# An antibody Fv against D-tyrosyl-tRNA(Tyr) deacylase

The surface we are looking at combines the edge of a small sheet, parts of two helices and the loops beside them. It belongs to D-tyrosyl-tRNA(Tyr) deacylase from an Oscillospiraceae bacterium, and the binder covering it is an antibody Fv.

Here is the target: MRLVIQRVLSASISIDGGPKKSMGKGLVVLFASSLDDGIPSDEAISKLASKTAKMRIFNDGDGKMNLSAEQLGLGIMAVPNFTLFAETAKGNRPSFSSSGERQHALDAFARYCEELEKYPLAQFIKGKFGSDMKVELINNGPVTIIVDTRDW

And here is the starting design: VH: QVQLEQSGAEVKKPGSSVKVSCKASGPDLDNTFISWVRQAPGQGLEWMGRINLKIGVANYAQKFQGRVTFTADKSTATSYMELRSLKSEDTAVYYCARQVIRPDFRGLDVWGLGTTVTVSS VL: DIVMTQSPLSLPVIPGEPASISCRSSQSLLDGNGNSGLDWYLQKPGQSPQLLIYLASKRFSGVPDRFSGSGSGTDFTLTISRVEAEDVGVYYCLQSFDVESLTFGGGTKLEIK

Numbering runs sequentially along each chain, not by an antibody scheme. Every structure and binding effect here is computed, not measured, and may be mistaken. Each variant adds one mutation to the running best.

## CDR-H3 and CDR-L1

We begin with heavy-chain R106G, and the predicted binding call against the target is a loss. Arg106, in CDR-H3, rests against the target's Ala122 and hydrogen-bonds to its backbone. With glycine, no reliable pose emerges. Removing the side chain probably costs an anchor and may loosen the loop as well. We keep arginine.

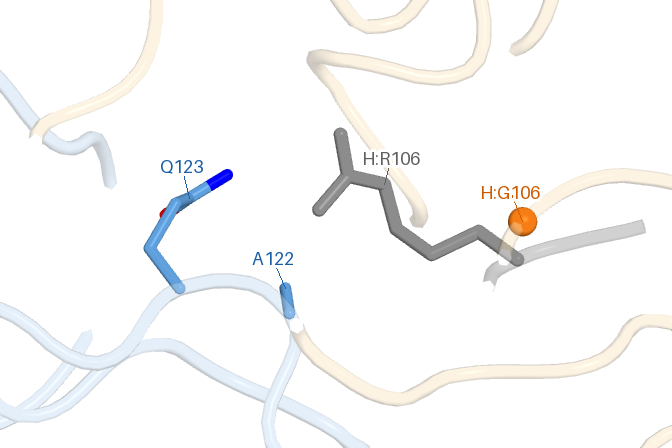
Heavy-chain R106G near the target's Ala122 and Gln123, with the old side chain in gray, the new in orange and target residues in blue. The close-ups each come from a single predicted structure, whose polar contacts are dashed; only those that persist from model to model count as bonds in the text.

Where light-chain N33S is made, predicted affinity is essentially preserved. In CDR-L1, Asn33 only grazes the target's Phe124 and Ile125, and serine grazes just Phe124. Exchanging small polar residues at the margin seems to matter little, and the running best stands.

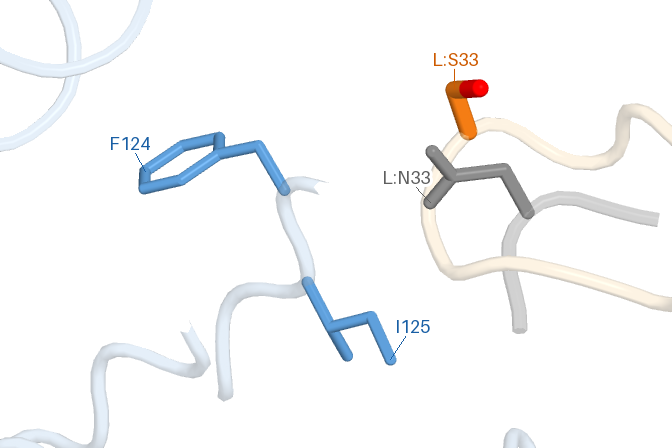
Light-chain N33S beside the target's Phe124 and Ile125.

Predicted binding strength for the heavy-chain P103Y variant is higher than for the running best. Pro103, in CDR-H3, merely brushes the target from Leu121 to Phe124. Tyrosine lies against Gln123 and Phe124 and hydrogen-bonds to Glu117, while its backbone pairs with that of Leu121. The larger residue appears to fill underused space, and we carry it forward.

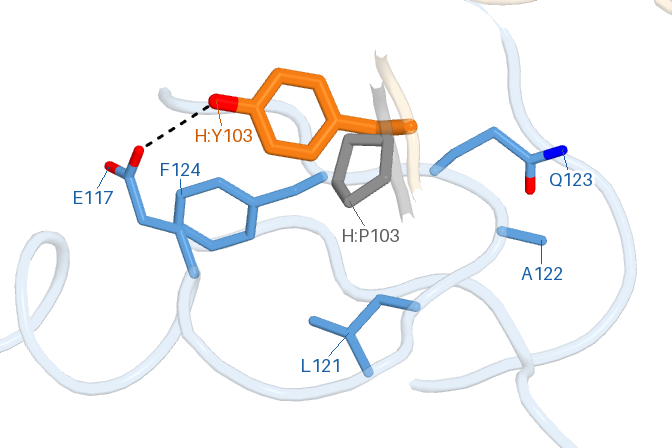
Heavy-chain P103Y with the target's Glu117 and Leu121 through Phe124.

For light-chain G32N, the computed call is a large loss. Gly32, in CDR-L1, makes a backbone-to-backbone hydrogen bond with Ser22 on a target strand. With asparagine, the complex has no trustworthy pose. Such a close approach may leave no room for a side chain, or may need a backbone shape that comes most easily to glycine. Gly32 stays.

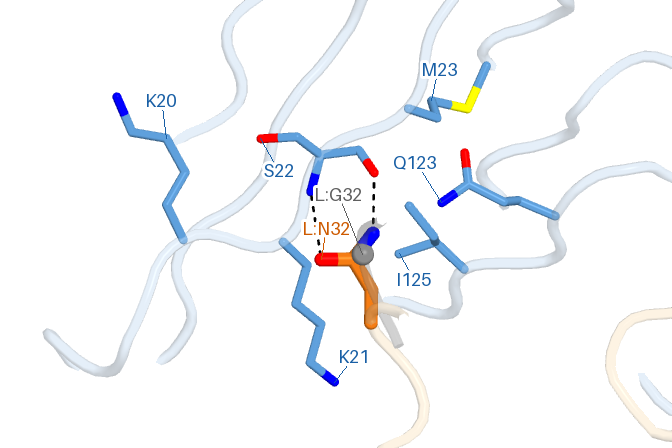
Light-chain G32N amid the target's Lys20 through Met23, Gln123 and Ile125.

## CDR-L3

With light-chain F97V, modelled affinity holds about steady. Phe97 skims the target's Gln123, and valine makes no lasting contact. At this stage the ring apparently contributes little, but shrinking it brings no benefit, so phenylalanine remains.

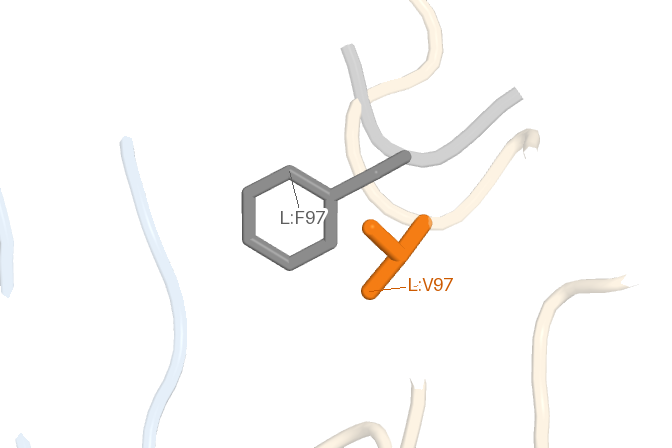
Light-chain F97V, with no target residue close enough to draw.

Binding for the light-chain E100V variant is expected to be weaker than for the running best. Glu100 forms a salt bridge with the target's Lys25 and leans on Leu74. Valine, short and uncharged, gives up the bridge and only grazes Leu72 and Leu74. Either the lost charge or the lost packing could be responsible. We keep glutamate.

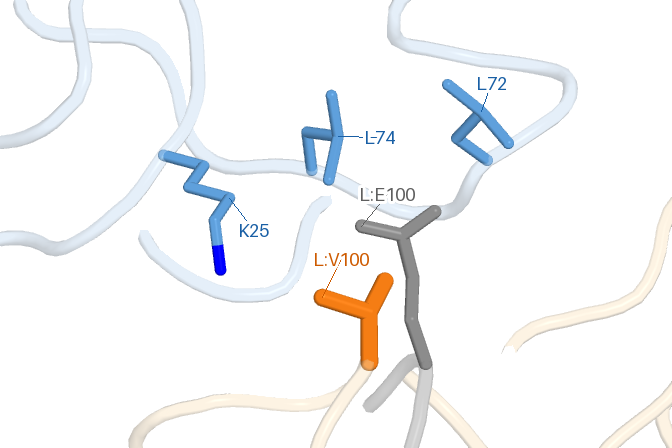
Light-chain E100V near the target's Lys25, Leu72 and Leu74.

## The patch around the target's Glu117 and Phe124

The predicted call for heavy-chain Y103R is a loss. Arginine makes a salt bridge with the target's Glu117, but tyrosine's packing on Gln123 and Phe124 goes, as does the backbone bond to Leu121. Elsewhere, light-chain Phe97 gains contact with the target's Met23, and heavy-chain Asn31 leaves its Pro120. An exposed charge pair, competing with water, probably cannot repay the lost packing. Tyrosine stays in the running best.

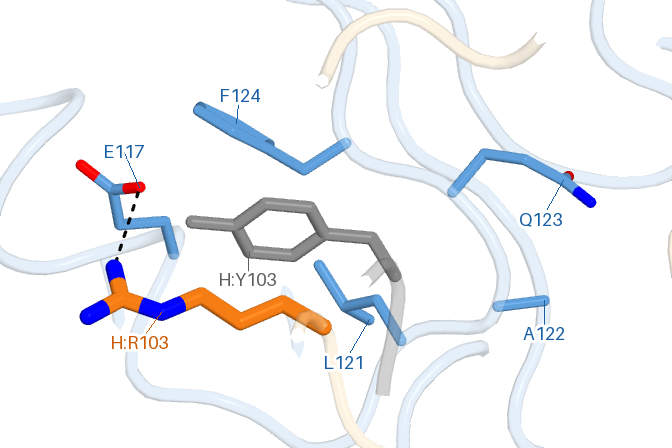
Heavy-chain Y103R facing the target's Glu117 and Leu121 through Phe124.

Where heavy-chain Y103L is made, computed affinity climbs. Leucine gives up tyrosine's hydrogen bonds and nestles against the target's Glu117, Leu121, Gln123 and Phe124. Light-chain Phe97 now packs against the target's Met23 and makes a backbone hydrogen bond to its Gln123, while heavy-chain Asn31 loses Pro120.

Taken together, proline, tyrosine, arginine and leucine suggest that this position rewards a snug nonpolar fit more than a polar bond to Glu117. Leucine goes forward.

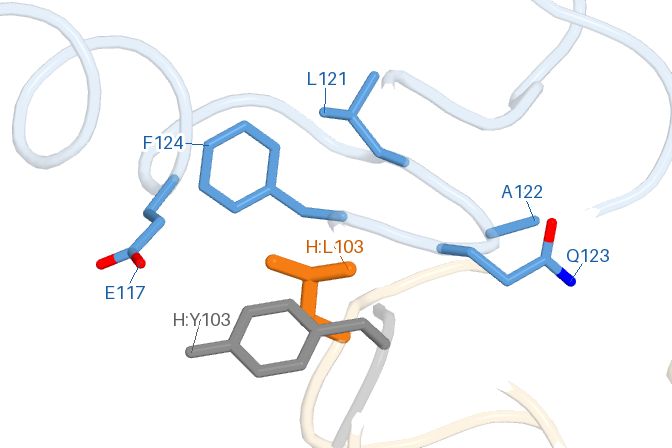
Heavy-chain Y103L against the target's Glu117 and Leu121 through Phe124.

## The light chain along the target's strands

Modelled binding strength for the light-chain E100L variant falls below that of the running best. Leucine keeps glutamate's packing against the target's Leu74, but cannot form the salt bridge to Lys25. Since valine and leucine both fall short, the charge pair is the likeliest reason to prefer glutamate, which we retain.

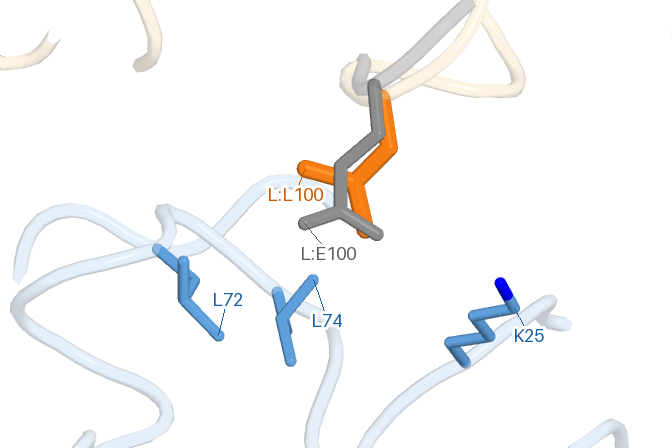
Light-chain E100L with the target's Lys25, Leu72 and Leu74.

For light-chain D31E, the prediction is a gain. Asp31, in CDR-L1, sits against the target's Gln123. Glutamate keeps that contact and adds a hydrogen bond, and light-chain Phe97 also settles against the target's Ser22. The charge is unchanged, so the extra methylene probably supplies the reach that the carboxylate needs. Glu31 joins the running best.

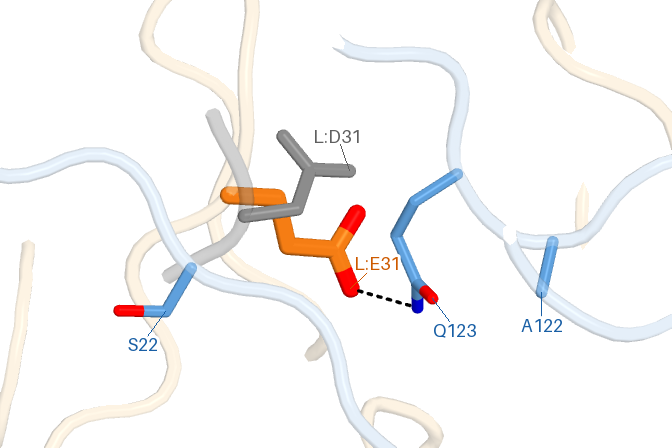
Light-chain D31E near the target's Ser22, Ala122 and Gln123.

## The heavy chain over the target's loops

Where heavy-chain I101P is made, predicted affinity drops sharply. Ile101, in CDR-H3, spans the target's Gly73, Leu121 and Ala122, whereas proline retains only Ala122. Heavy-chain Leu103 gains a backbone bond to the target's Leu121, but light-chain Glu31 and Phe97 both lose their hydrogen bonds to its Gln123. Proline may reshape the loop enough to unseat the light chain too. Isoleucine stays.

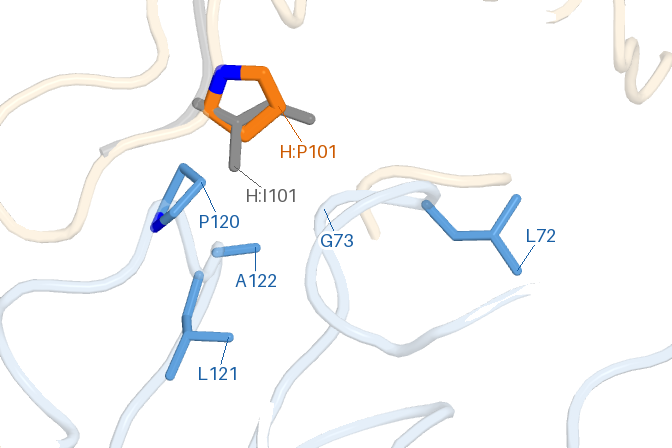
Heavy-chain I101P among the target's Leu72, Gly73 and Pro120 through Ala122.

The heavy-chain V57L variant is expected to bind less strongly than the running best. At this CDR-H2 position, valine and leucine both lie against the target's Leu67, so the contacts do not explain the difference. The smaller, beta-branched valine may simply fit better, and we keep it.

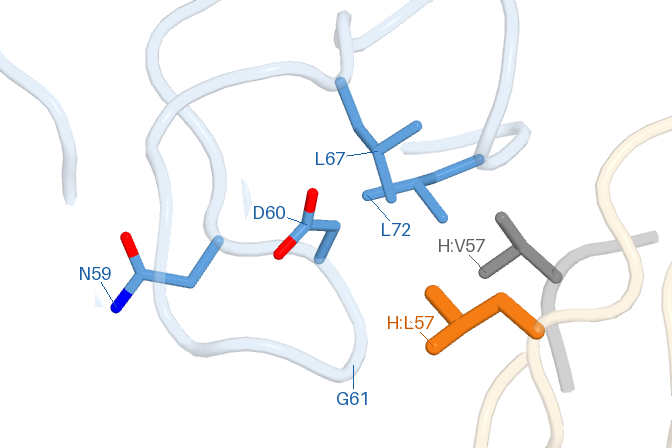
Heavy-chain V57L near the target's Asn59 through Gly61, Leu67 and Leu72.

## The rim at the target's Lys21

The computed call for light-chain G34D is a gain. Gly34, in CDR-L1, has no stable contact with the target. Aspartate just reaches the target's Lys21, and light-chain Leu30 now packs against that lysine. So light a touch hardly explains the result alone, though charge attraction or a better-placed loop could contribute. We carry Asp34 forward.

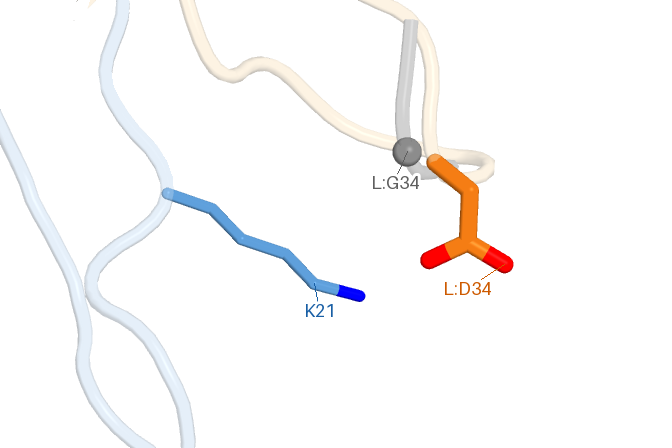
Light-chain G34D beside the target's Lys21.

## The helix at the target's Gln71 and Leu72

With heavy-chain F33L, modelled affinity slips. Phe33, in CDR-H1, rests on the target's Leu72, and leucine cannot hold a steady contact. Light-chain Asp34 forms a salt bridge to the target's Lys21 in this variant, but that apparently does not compensate. The ring's reach and breadth seem to matter, so phenylalanine remains.

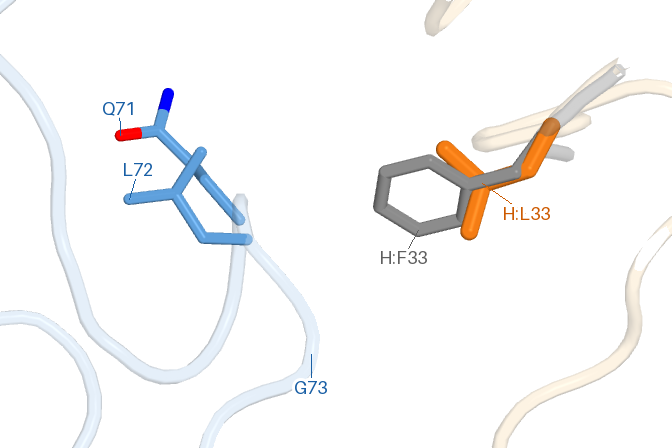
Heavy-chain F33L facing the target's Gln71, Leu72 and Gly73.

Predicted binding strength for the heavy-chain I55F variant is far lower than for the running best. Ile55, in CDR-H2, packs against the target's Gln71, and so does phenylalanine. The contacts leave this large drop unexplained, although a rigid ring might sit awkwardly against the helix. We keep isoleucine.

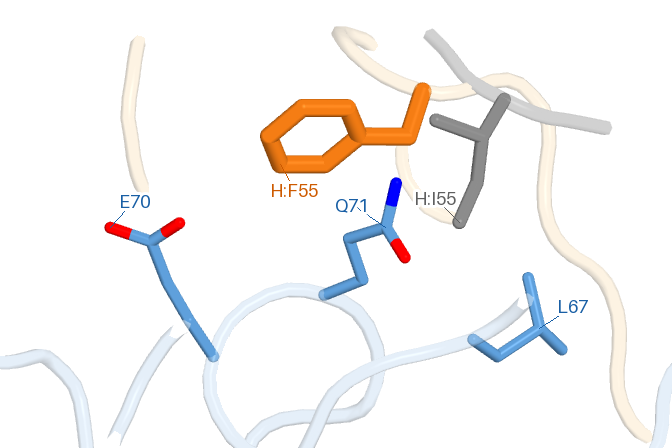
Heavy-chain I55F near the target's Leu67, Glu70 and Gln71.

## What this target wants from a binder

The best design overall carries heavy-chain P103L, reached by way of tyrosine, and light-chain D31E/G34D. It is predicted to bind far better than the start, and its interface is modelled with confidence.

Its sequence is: VH: QVQLEQSGAEVKKPGSSVKVSCKASGPDLDNTFISWVRQAPGQGLEWMGRINLKIGVANYAQKFQGRVTFTADKSTATSYMELRSLKSEDTAVYYCARQVIRLDFRGLDVWGLGTTVTVSS VL: DIVMTQSPLSLPVIPGEPASISCRSSQSLLEGNDNSGLDWYLQKPGQSPQLLIYLASKRFSGVPDRFSGSGSGTDFTLTISRVEAEDVGVYYCLQSFDVESLTFGGGTKLEIK

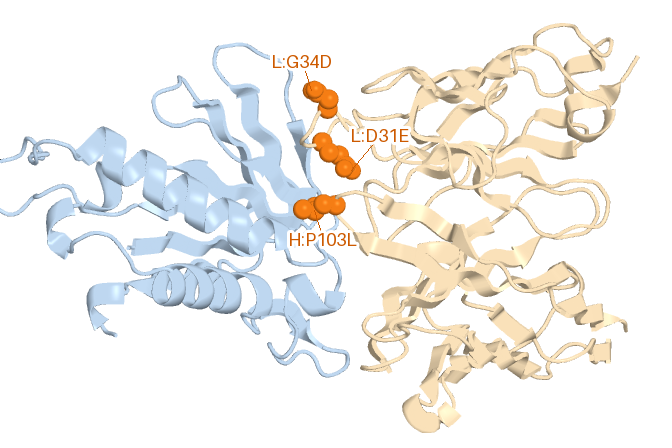
The whole final complex, with the target pale blue, the binder pale orange and side chains that differ from the start as orange spheres.

On the heavy chain, the predictions favor well-fitted nonpolar side chains: leucine at 103 against the target's Leu121 and Phe124, isoleucine at 101 over Gly73 and Ala122, and phenylalanine at 33 on Leu72. Compact, branched residues suit 55 and 57, opposite the target's Gln71 and Leu67. Around these, heavy-chain Arg106, Arg50 and Asn52 hydrogen-bond to the target's backbone at Ala122, Leu72 and Gln71 respectively, though only Arg106 is tested here.

On the light chain, they favor acidic residues: glutamate at 100 for the target's Lys25, glutamate at 31 for Gln123, and aspartate at 34 near Lys21. Glycine is preferred at 32, even though the final model's backbone bond to the target's Ser22 comes from Leu30. Light-chain Phe97 ends up against the target's Ser22 and Met23, so its early tolerance of valine may no longer hold.

The predictions argue against larger side chains at heavy-chain 55 and 57, a smaller one at heavy-chain 33, and proline at 101 or glycine at 106 in CDR-H3. They also discourage trading packing for a charge at heavy-chain 103, or a charge for a nonpolar side chain at light-chain 100.